# A minibinder against an SCP2 domain-containing protein

The starting design is an 84-residue minibinder that rests against the helices of an SCP2 domain-containing protein from Bdellovibrionales.

Target sequence: MDNAVTLDFIKPLLAELSSAFLNFHRELLFSQAALVEKSEGRQYQPYELLNLSLNDERFVWLKNFSDLILKIDIITDDKENKPYDAQAIVTEIKNLITGQSSPDYNRAIKADTTLMLSLGEVRKALTKLETVLKNK

Starting binder: MLLKLSRFFTPEEIEELRRAVSEGREASEESIRELIRRIYRRLEATEDERERARLYRALQFLLLFSIIAPGERAKEVLERYEEE

Structure prediction before any mutation:
Amino acid sequence: MDNAVTLDFIKPLLAELSSAFLNFHRELLFSQAALVEKSEGRQYQPYELLNLSLNDERFVWLKNFSDLILKIDIITDDKENKPYDAQAIVTEIKNLITGQSSPDYNRAIKADTTLMLSLGEVRKALTKLETVLKNK
Amino acid sequence: MLLKLSRFFTPEEIEELRRAVSEGREASEESIRELIRRIYRRLEATEDERERARLYRALQFLLLFSIIAPGERAKEVLERYEEE
């Protein structure tokens, strides 16, 4: 079996990874929102949360997750099949989910253990992709 | 203190977003994804730093909007955001 057949499997695995990562990002955002709501003693309406997510320092660290999701989605939706670096994407996600240099992430992950399930799905998708990339 | 949509989008892009959120859930999500793709391609092609900054803000808005206000809630959230 040649590398051309293996490459046909990369984009579906990236799409699977993006889906898991998006779900984790969403849960992380709402978990952070819950922490902020508790500390302030109020609930935010969706339009208020959108504004906070764009501008508030307690949420802005999450943009690293959204940046990477956008990058992956552009790759998986690219019908012209321009070159991309799947290993670089794997490395970027690993850096984010291990919490390197991100006290906000580490705090959020510790505060809400239900995040472990969706994080586990990201890790499973990462492992699948890494296996294929190494066995090329 | 909400930021106006014009800080993120051109008038044409705002109309496209309004049209997208008026559709059924699946069609709305695909239209927003298509808008994201178009804006990303412009960001890659644009060298003007002011325009790049606007395009980056637009992408962040759209992704976060799609997470916070999926499907049927999208129209309500956008309308409230516009009223500020």

The binder's helix 3 lays Phe61, Leu63, Leu64, Phe65, Ile67 and Ile68 across a largely hydrophobic target surface that includes Leu22, Leu50, Leu54 and Leu70. On one flank, helix 2 reaches target Ile74 and Asp77. On the other, helix 4 and the N-terminal loop meet target Tyr47 and Asn51.

Nothing here was measured: structures and binding outcomes alike are computed predictions. Each step edits the binder and is compared with the best design so far, called the reference.

## Helix 3 and its flanks

Q: Step 1 is L63Y. Leu63, in helix 3, rests against target Ser66, Ile69 and Leu70. Does the edit benefit engagement of the target?

A: No, it is predicted to be inconsequential, so it is dropped. Tyr63 keeps only Ile69, while binder Leu59 picks up target Leu70, perhaps compensating.

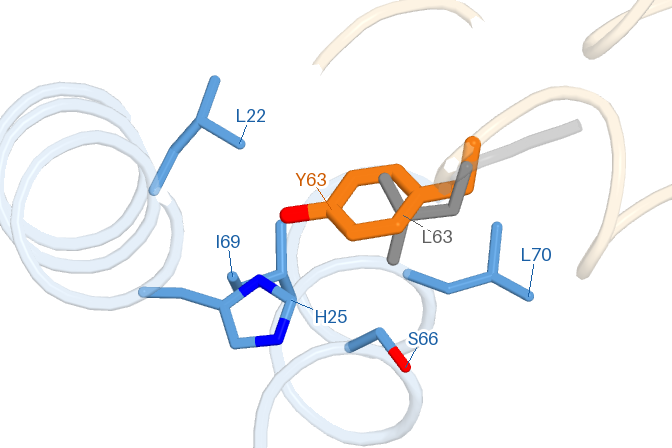
L63Y near target Ser66, Ile69 and Leu70, with the old side chain gray, the new one orange and target residues blue. These views use one predicted model apiece and draw its polar contacts as dashes; only those that persist from model to model count as bonds in the text.

Q: Step 2 is F65L+R80V. Phe65 touches target Leu50, and Arg80, in helix 4, lies against target Tyr47 and hydrogen-bonds to it. Does recognition improve?

A: No, modelled recognition is unaffected, and the reference stays. Leu65 only grazes Leu50, and Val80 meets Tyr47 without the hydrogen bond, which suggests that bond is dispensable.

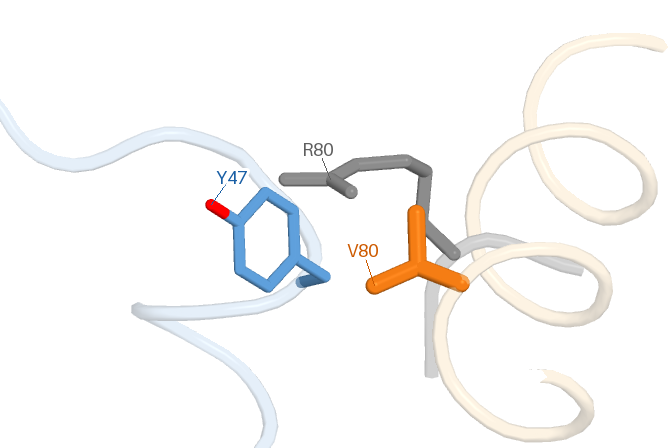
R80V beside target Tyr47.

Q: Step 3, L63W+R80K, replaces the leucine on target Ser66, Ile69 and Leu70 and the arginine on target Tyr47. Is binding lost?

A: No, predicted binding is preserved, without a gain worth keeping. Trp63 contacts target Leu22 and Ile69, and Lys80 stays against Tyr47. Binder Gln60 loses its hydrogen bonds to target Ser66 and Asp67, apparently at little net cost.

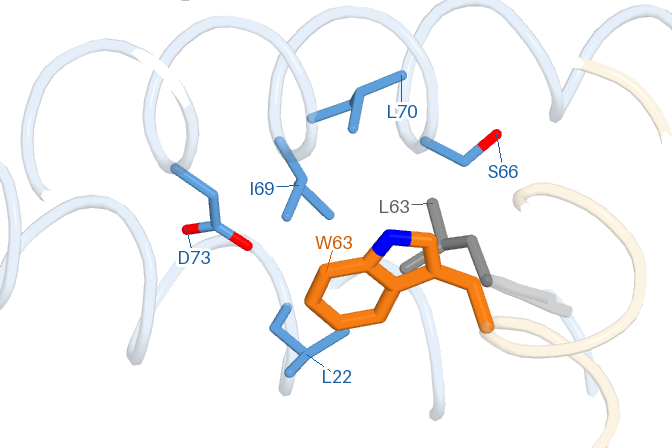
L63W among target Leu22, Ser66, Ile69 and Leu70.

Q: Step 4 is Y81T. Tyr81, in helix 4, leans on target Leu50. Is this a stronger binder, a weaker one, or no change?

A: No change is predicted, and the edit is dropped. The short Thr81 hardly reaches the target, but binder Leu3 now covers target Leu50 and Leu54, which may offset the missing ring.

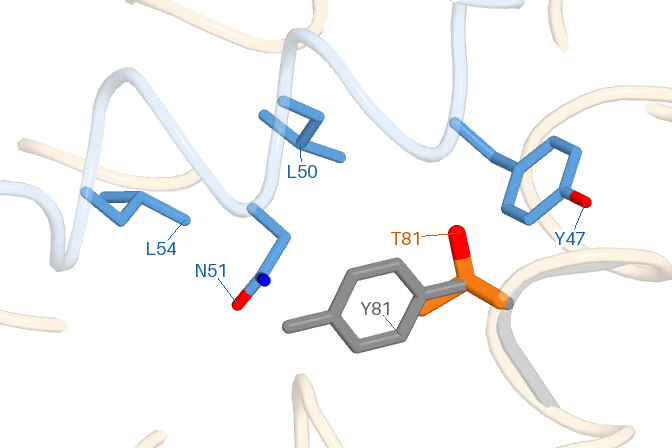
Y81T with target Tyr47, Leu50, Asn51 and Leu54.

Q: Step 5 is F61W. Phe61, in helix 3, covers target Leu50 and Leu54. Does affinity remain intact?

A: Yes, computed affinity is intact, and the reference stays. Trp61 covers the same leucines, so the larger ring seems to do the same job.

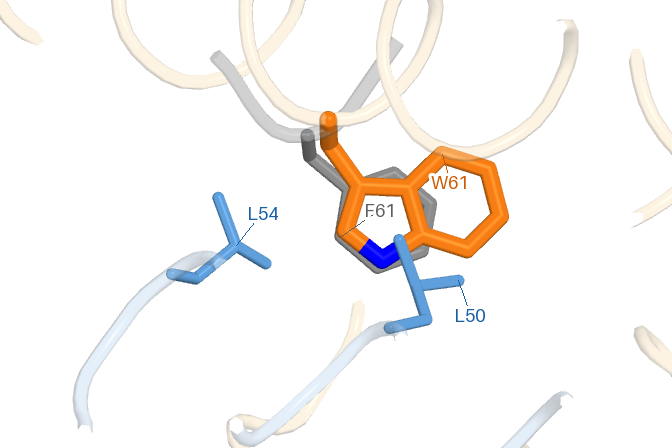
F61W against target Leu50 and Leu54.

Q: Step 6 is R33K. Arg33, in helix 2, just brushes target Asp77. Can this edit be regarded as beneficial?

A: No, it is inconsequential in the predictions and is set aside. Lys33 finds no lasting partner, but there was probably little to lose.

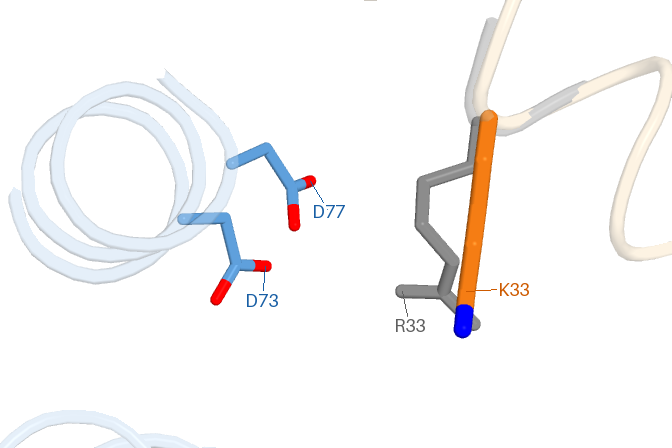
R33K near target Asp73 and Asp77.

Q: Step 7, F61Y+L63F, changes the ring on target Leu50 and Leu54 and the leucine on target Ser66, Ile69 and Leu70. Does it confer improved recognition?

A: No, predicted recognition worsens sharply, and the pair is rejected. Tyr61 keeps both leucines, while Phe63 trades Leu70 for target Leu22 and His25. Binder Phe8 leaves target Leu54, but that also happened harmlessly in steps 3 and 5. A hydroxyl among leucines could be costly, yet the contacts do not explain the drop, and neither edit is tested alone.

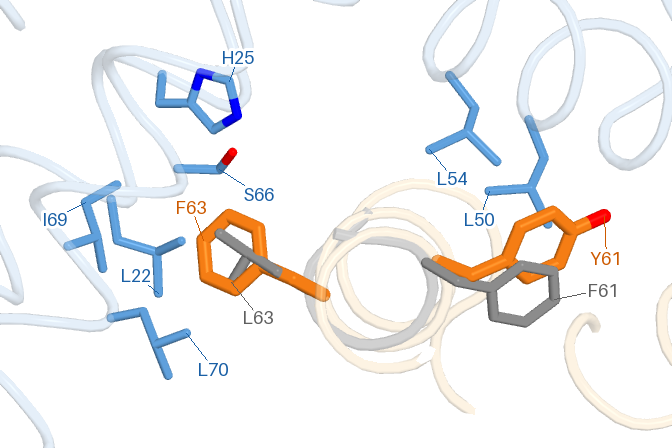
F61Y+L63F with target Leu22, His25, Leu50, Leu54, Ser66, Ile69 and Leu70.

## The N-terminal loop and the face of helices 2 and 3

Q: Step 8 is L3T. Leu3, in the N-terminal loop, skims target Asn51 and Asn55. Is binding lost?

A: No, binding is predicted to strengthen, and this design becomes the reference. Thr3 makes no steady contact itself, but binder Tyr81 gains target Asn51 and binder Glu84 gains target Tyr47. A small polar residue may suit this asparagine-lined edge better, though the contacts give no direct explanation.

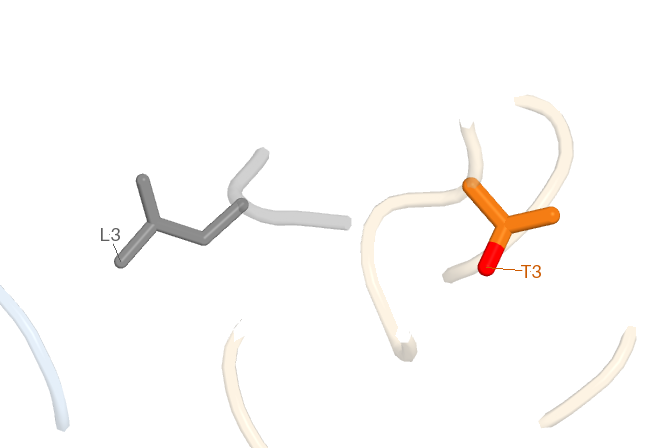
L3T, with the old binder laid onto the new pose and no target residue close enough to draw.

Q: Step 9 is R41L+L59M. Arg41, in helix 2, sits near the like charge of target Lys82, and Leu59, in helix 3, grazes target Leu70. Stronger, weaker or unchanged?

A: Unchanged, by prediction, so only L3T carries forward. Leu41 has no steady partner, Met59 reaches target Leu70 and Ile74, and binder Glu44 forms a salt bridge with Lys82. Binder Arg37 no longer nestles against target Asp77, which may cancel these gains.

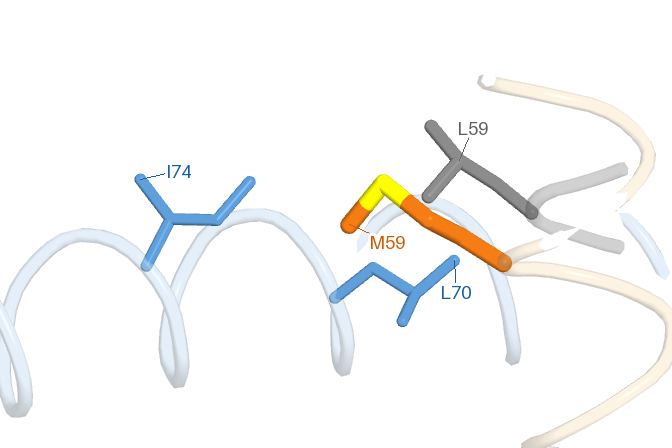
L59M beside target Leu70 and Ile74.

Q: Step 10, R41F+Q60N, replaces the arginine near target Lys82 and the helix 3 glutamine that hydrogen-bonds to target Asp67. Is affinity left intact?

A: Yes, modelled affinity holds, and the reference stays. Phe41 makes no lasting contact, and both the shorter Asn60 and binder Tyr56 lose Asp67. Those hydrogen bonds seem to add little, perhaps because water can replace them.

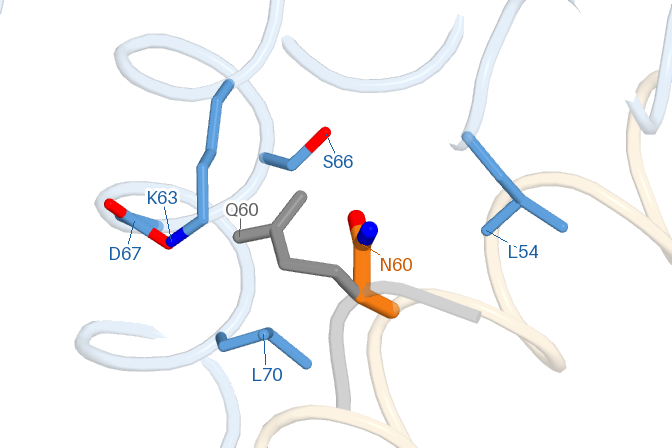
Q60N near target Leu54, Ser66 and Asp67.

## The C-terminal end and the patch around target Leu70

Q: Step 11 is Y81D+E84T. In the reference, Tyr81 touches target Leu50 and Asn51, and the terminal Glu84 touches target Tyr47. Does the pair benefit engagement?

A: No, it is predicted to be strongly detrimental and is rejected. Neither new residue holds the target, although the binder's N-terminal loop gains contacts. Since threonine was tolerated at 81, a charge beside Leu50 may matter more than the missing ring, but E84T could share the blame.

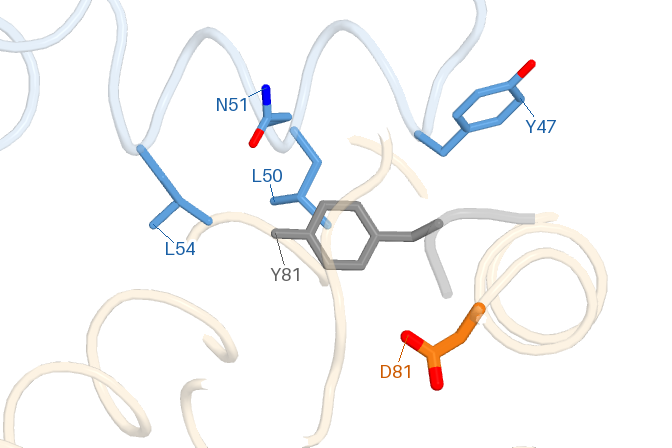
Y81D with target Tyr47, Leu50, Asn51 and Leu54.

Q: Step 12 is Y40L. Tyr40, in helix 2, rests on target Ile74. Does recognition improve?

A: No, computed recognition is unaffected, and the edit is dropped. Leu40 also rests on Ile74, suggesting that a hydrophobic side chain suffices, aromatic or not.

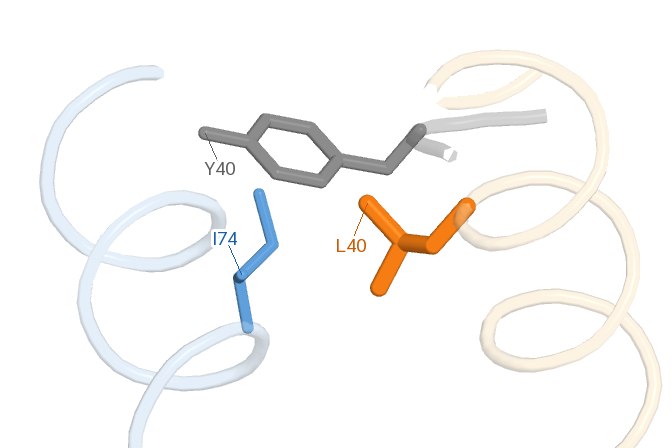
Y40L against target Ile74.

Q: Step 13 is L59A, at the leucine that only brushes target Leu70. Is binding lost?

A: No, it is expected to be preserved, and the reference stays. Ala59 and binder Tyr40 both settle against Leu70, and the salt bridge to target Asp77 passes from binder Arg37 to Arg41. With methionine also tolerated, size seems unimportant at 59.

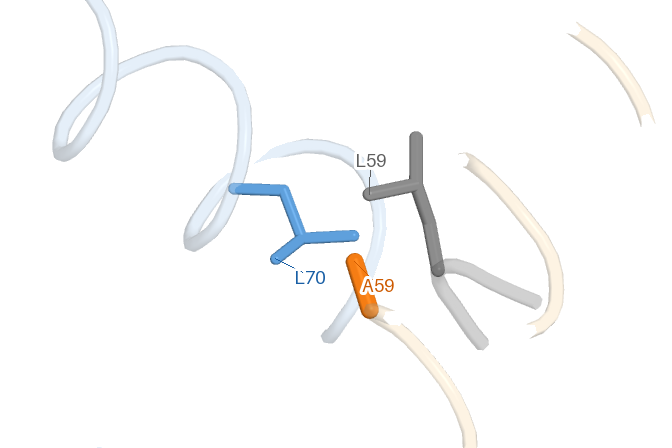
L59A beside target Leu70.

## Along helix 3 and out to the rim

Q: Step 14 is I67P+E84R. Ile67, late in helix 3, sits against target Leu22, His25 and Arg26, while Glu84 touches target Tyr47. Which bin fits: stronger, weaker or no change?

A: A much weaker binder is predicted, and it is rejected. No reliable bound arrangement emerges, so new contacts cannot be read. Proline lacks the backbone hydrogen a helix needs and plausibly distorts this central segment, though its effect is not separated from that of E84R.

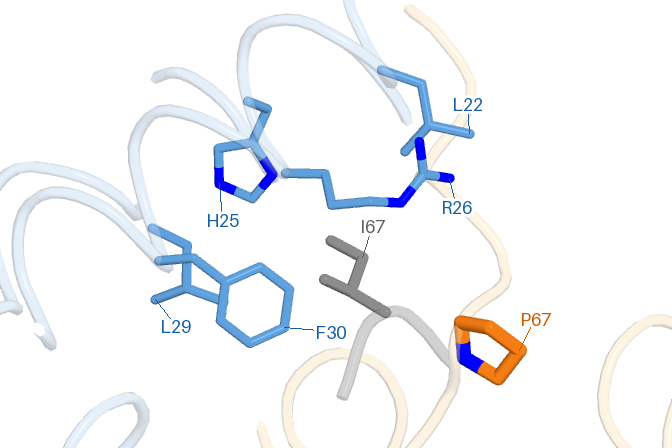
I67P, with the variant laid onto the earlier design's pose, near target Leu22, His25 and Arg26.

Q: Step 15 is Q60D, at the glutamine that hydrogen-bonds to target Asp67. Does affinity stay intact?

A: Yes, predicted affinity is intact, and the reference stays. Asp60 brings a like charge close to Asp67, and binder Tyr56 loses its hold there. As in step 10, this polar spot appears forgiving.

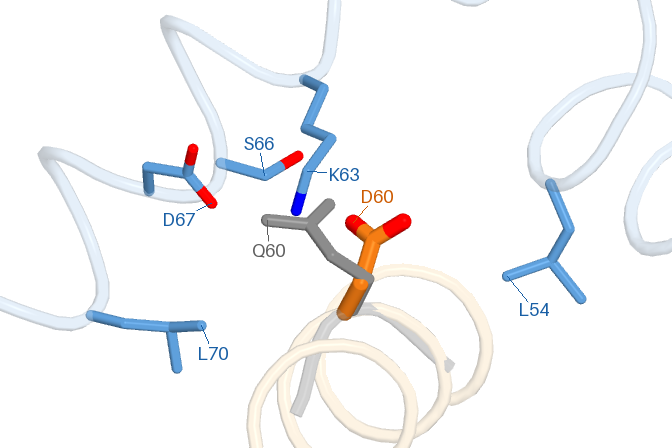
Q60D near target Lys63, Ser66 and Asp67.

Q: Step 16 is R7E+R80V. Arg7, in the N-terminal loop, hydrogen-bonds to target Asn55, and Arg80 lies against target Tyr47 and hydrogen-bonds to it. Can the pair be regarded as beneficial?

A: Yes, it is predicted to be beneficial and becomes the reference. Glu7 has no steady partner, and Val80 stays on Tyr47. Binder Met1 and Leu2 gain a hold around target Tyr47 and Asn51, while binder Val77, Tyr81 and Glu84 shed some contacts. A reseated loop may help, though similar loop contacts brought no gain in step 12. R80V was neutral alongside F65L, but neither edit is isolated, so the credit belongs to the pair.

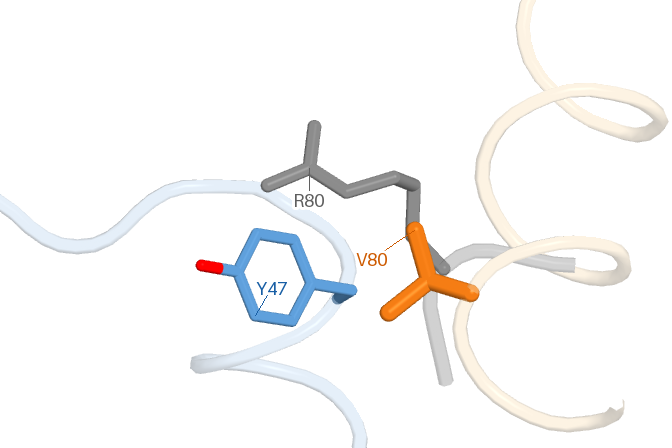
R80V against target Tyr47.

## The whole interface

The best design carries L3T+R7E+R80V. It is predicted to bind better than the start, with a confidently modelled interface.

Final binder: MLTKLSEFFTPEEIEELRRAVSEGREASEESIRELIRRIYRRLEATEDERERARLYRALQFLLLFSIIAPGERAKEVLEVYEEE

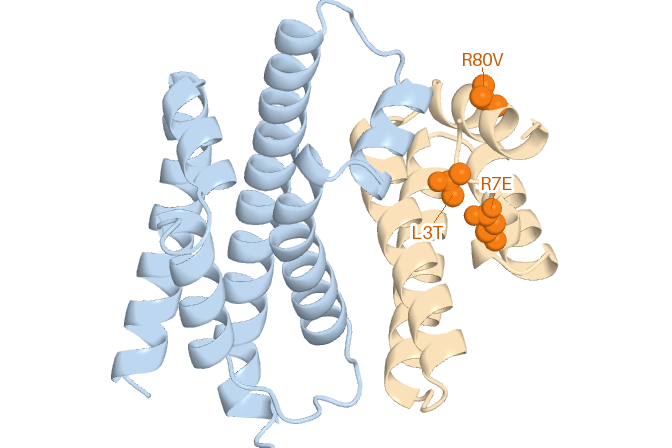
The final complex, with the target pale blue, the binder pale orange and side chains that differ from the start as orange spheres.

What does this target want? The predictions favor an unbroken, hydrophobic helix 3. Binder Phe61, Leu64 and Phe65 cover the patch around target Leu50 and Leu54, Leu63 meets target Ile69 and Leu70, and Ile67 and Ile68 reach target Leu22, Leu29 and Pro46. Larger rings at 61 or 63 bring no gain, and Leu64 and Ile68 remain untested.

On the flanks, the predictions favor a hydrophobic residue at binder position 40 for target Ile74, and binder Val77, Val80 and Tyr81 around target Tyr47. Helix 2 arginines pair with target Asp73 and Asp77, although Arg33 and Arg41 proved replaceable, as did Leu59 and Gln60. The predicted gains come from the rim: a small polar Thr3, which in the final model hydrogen-bonds to target Asn51 and Asn55, and Glu7 together with Val80.

The combinations to avoid are F61Y+L63F, Y81D+E84T and I67P+E84R. The last two suggest keeping negative charge away from target Leu50 and proline out of the binder's helix 3.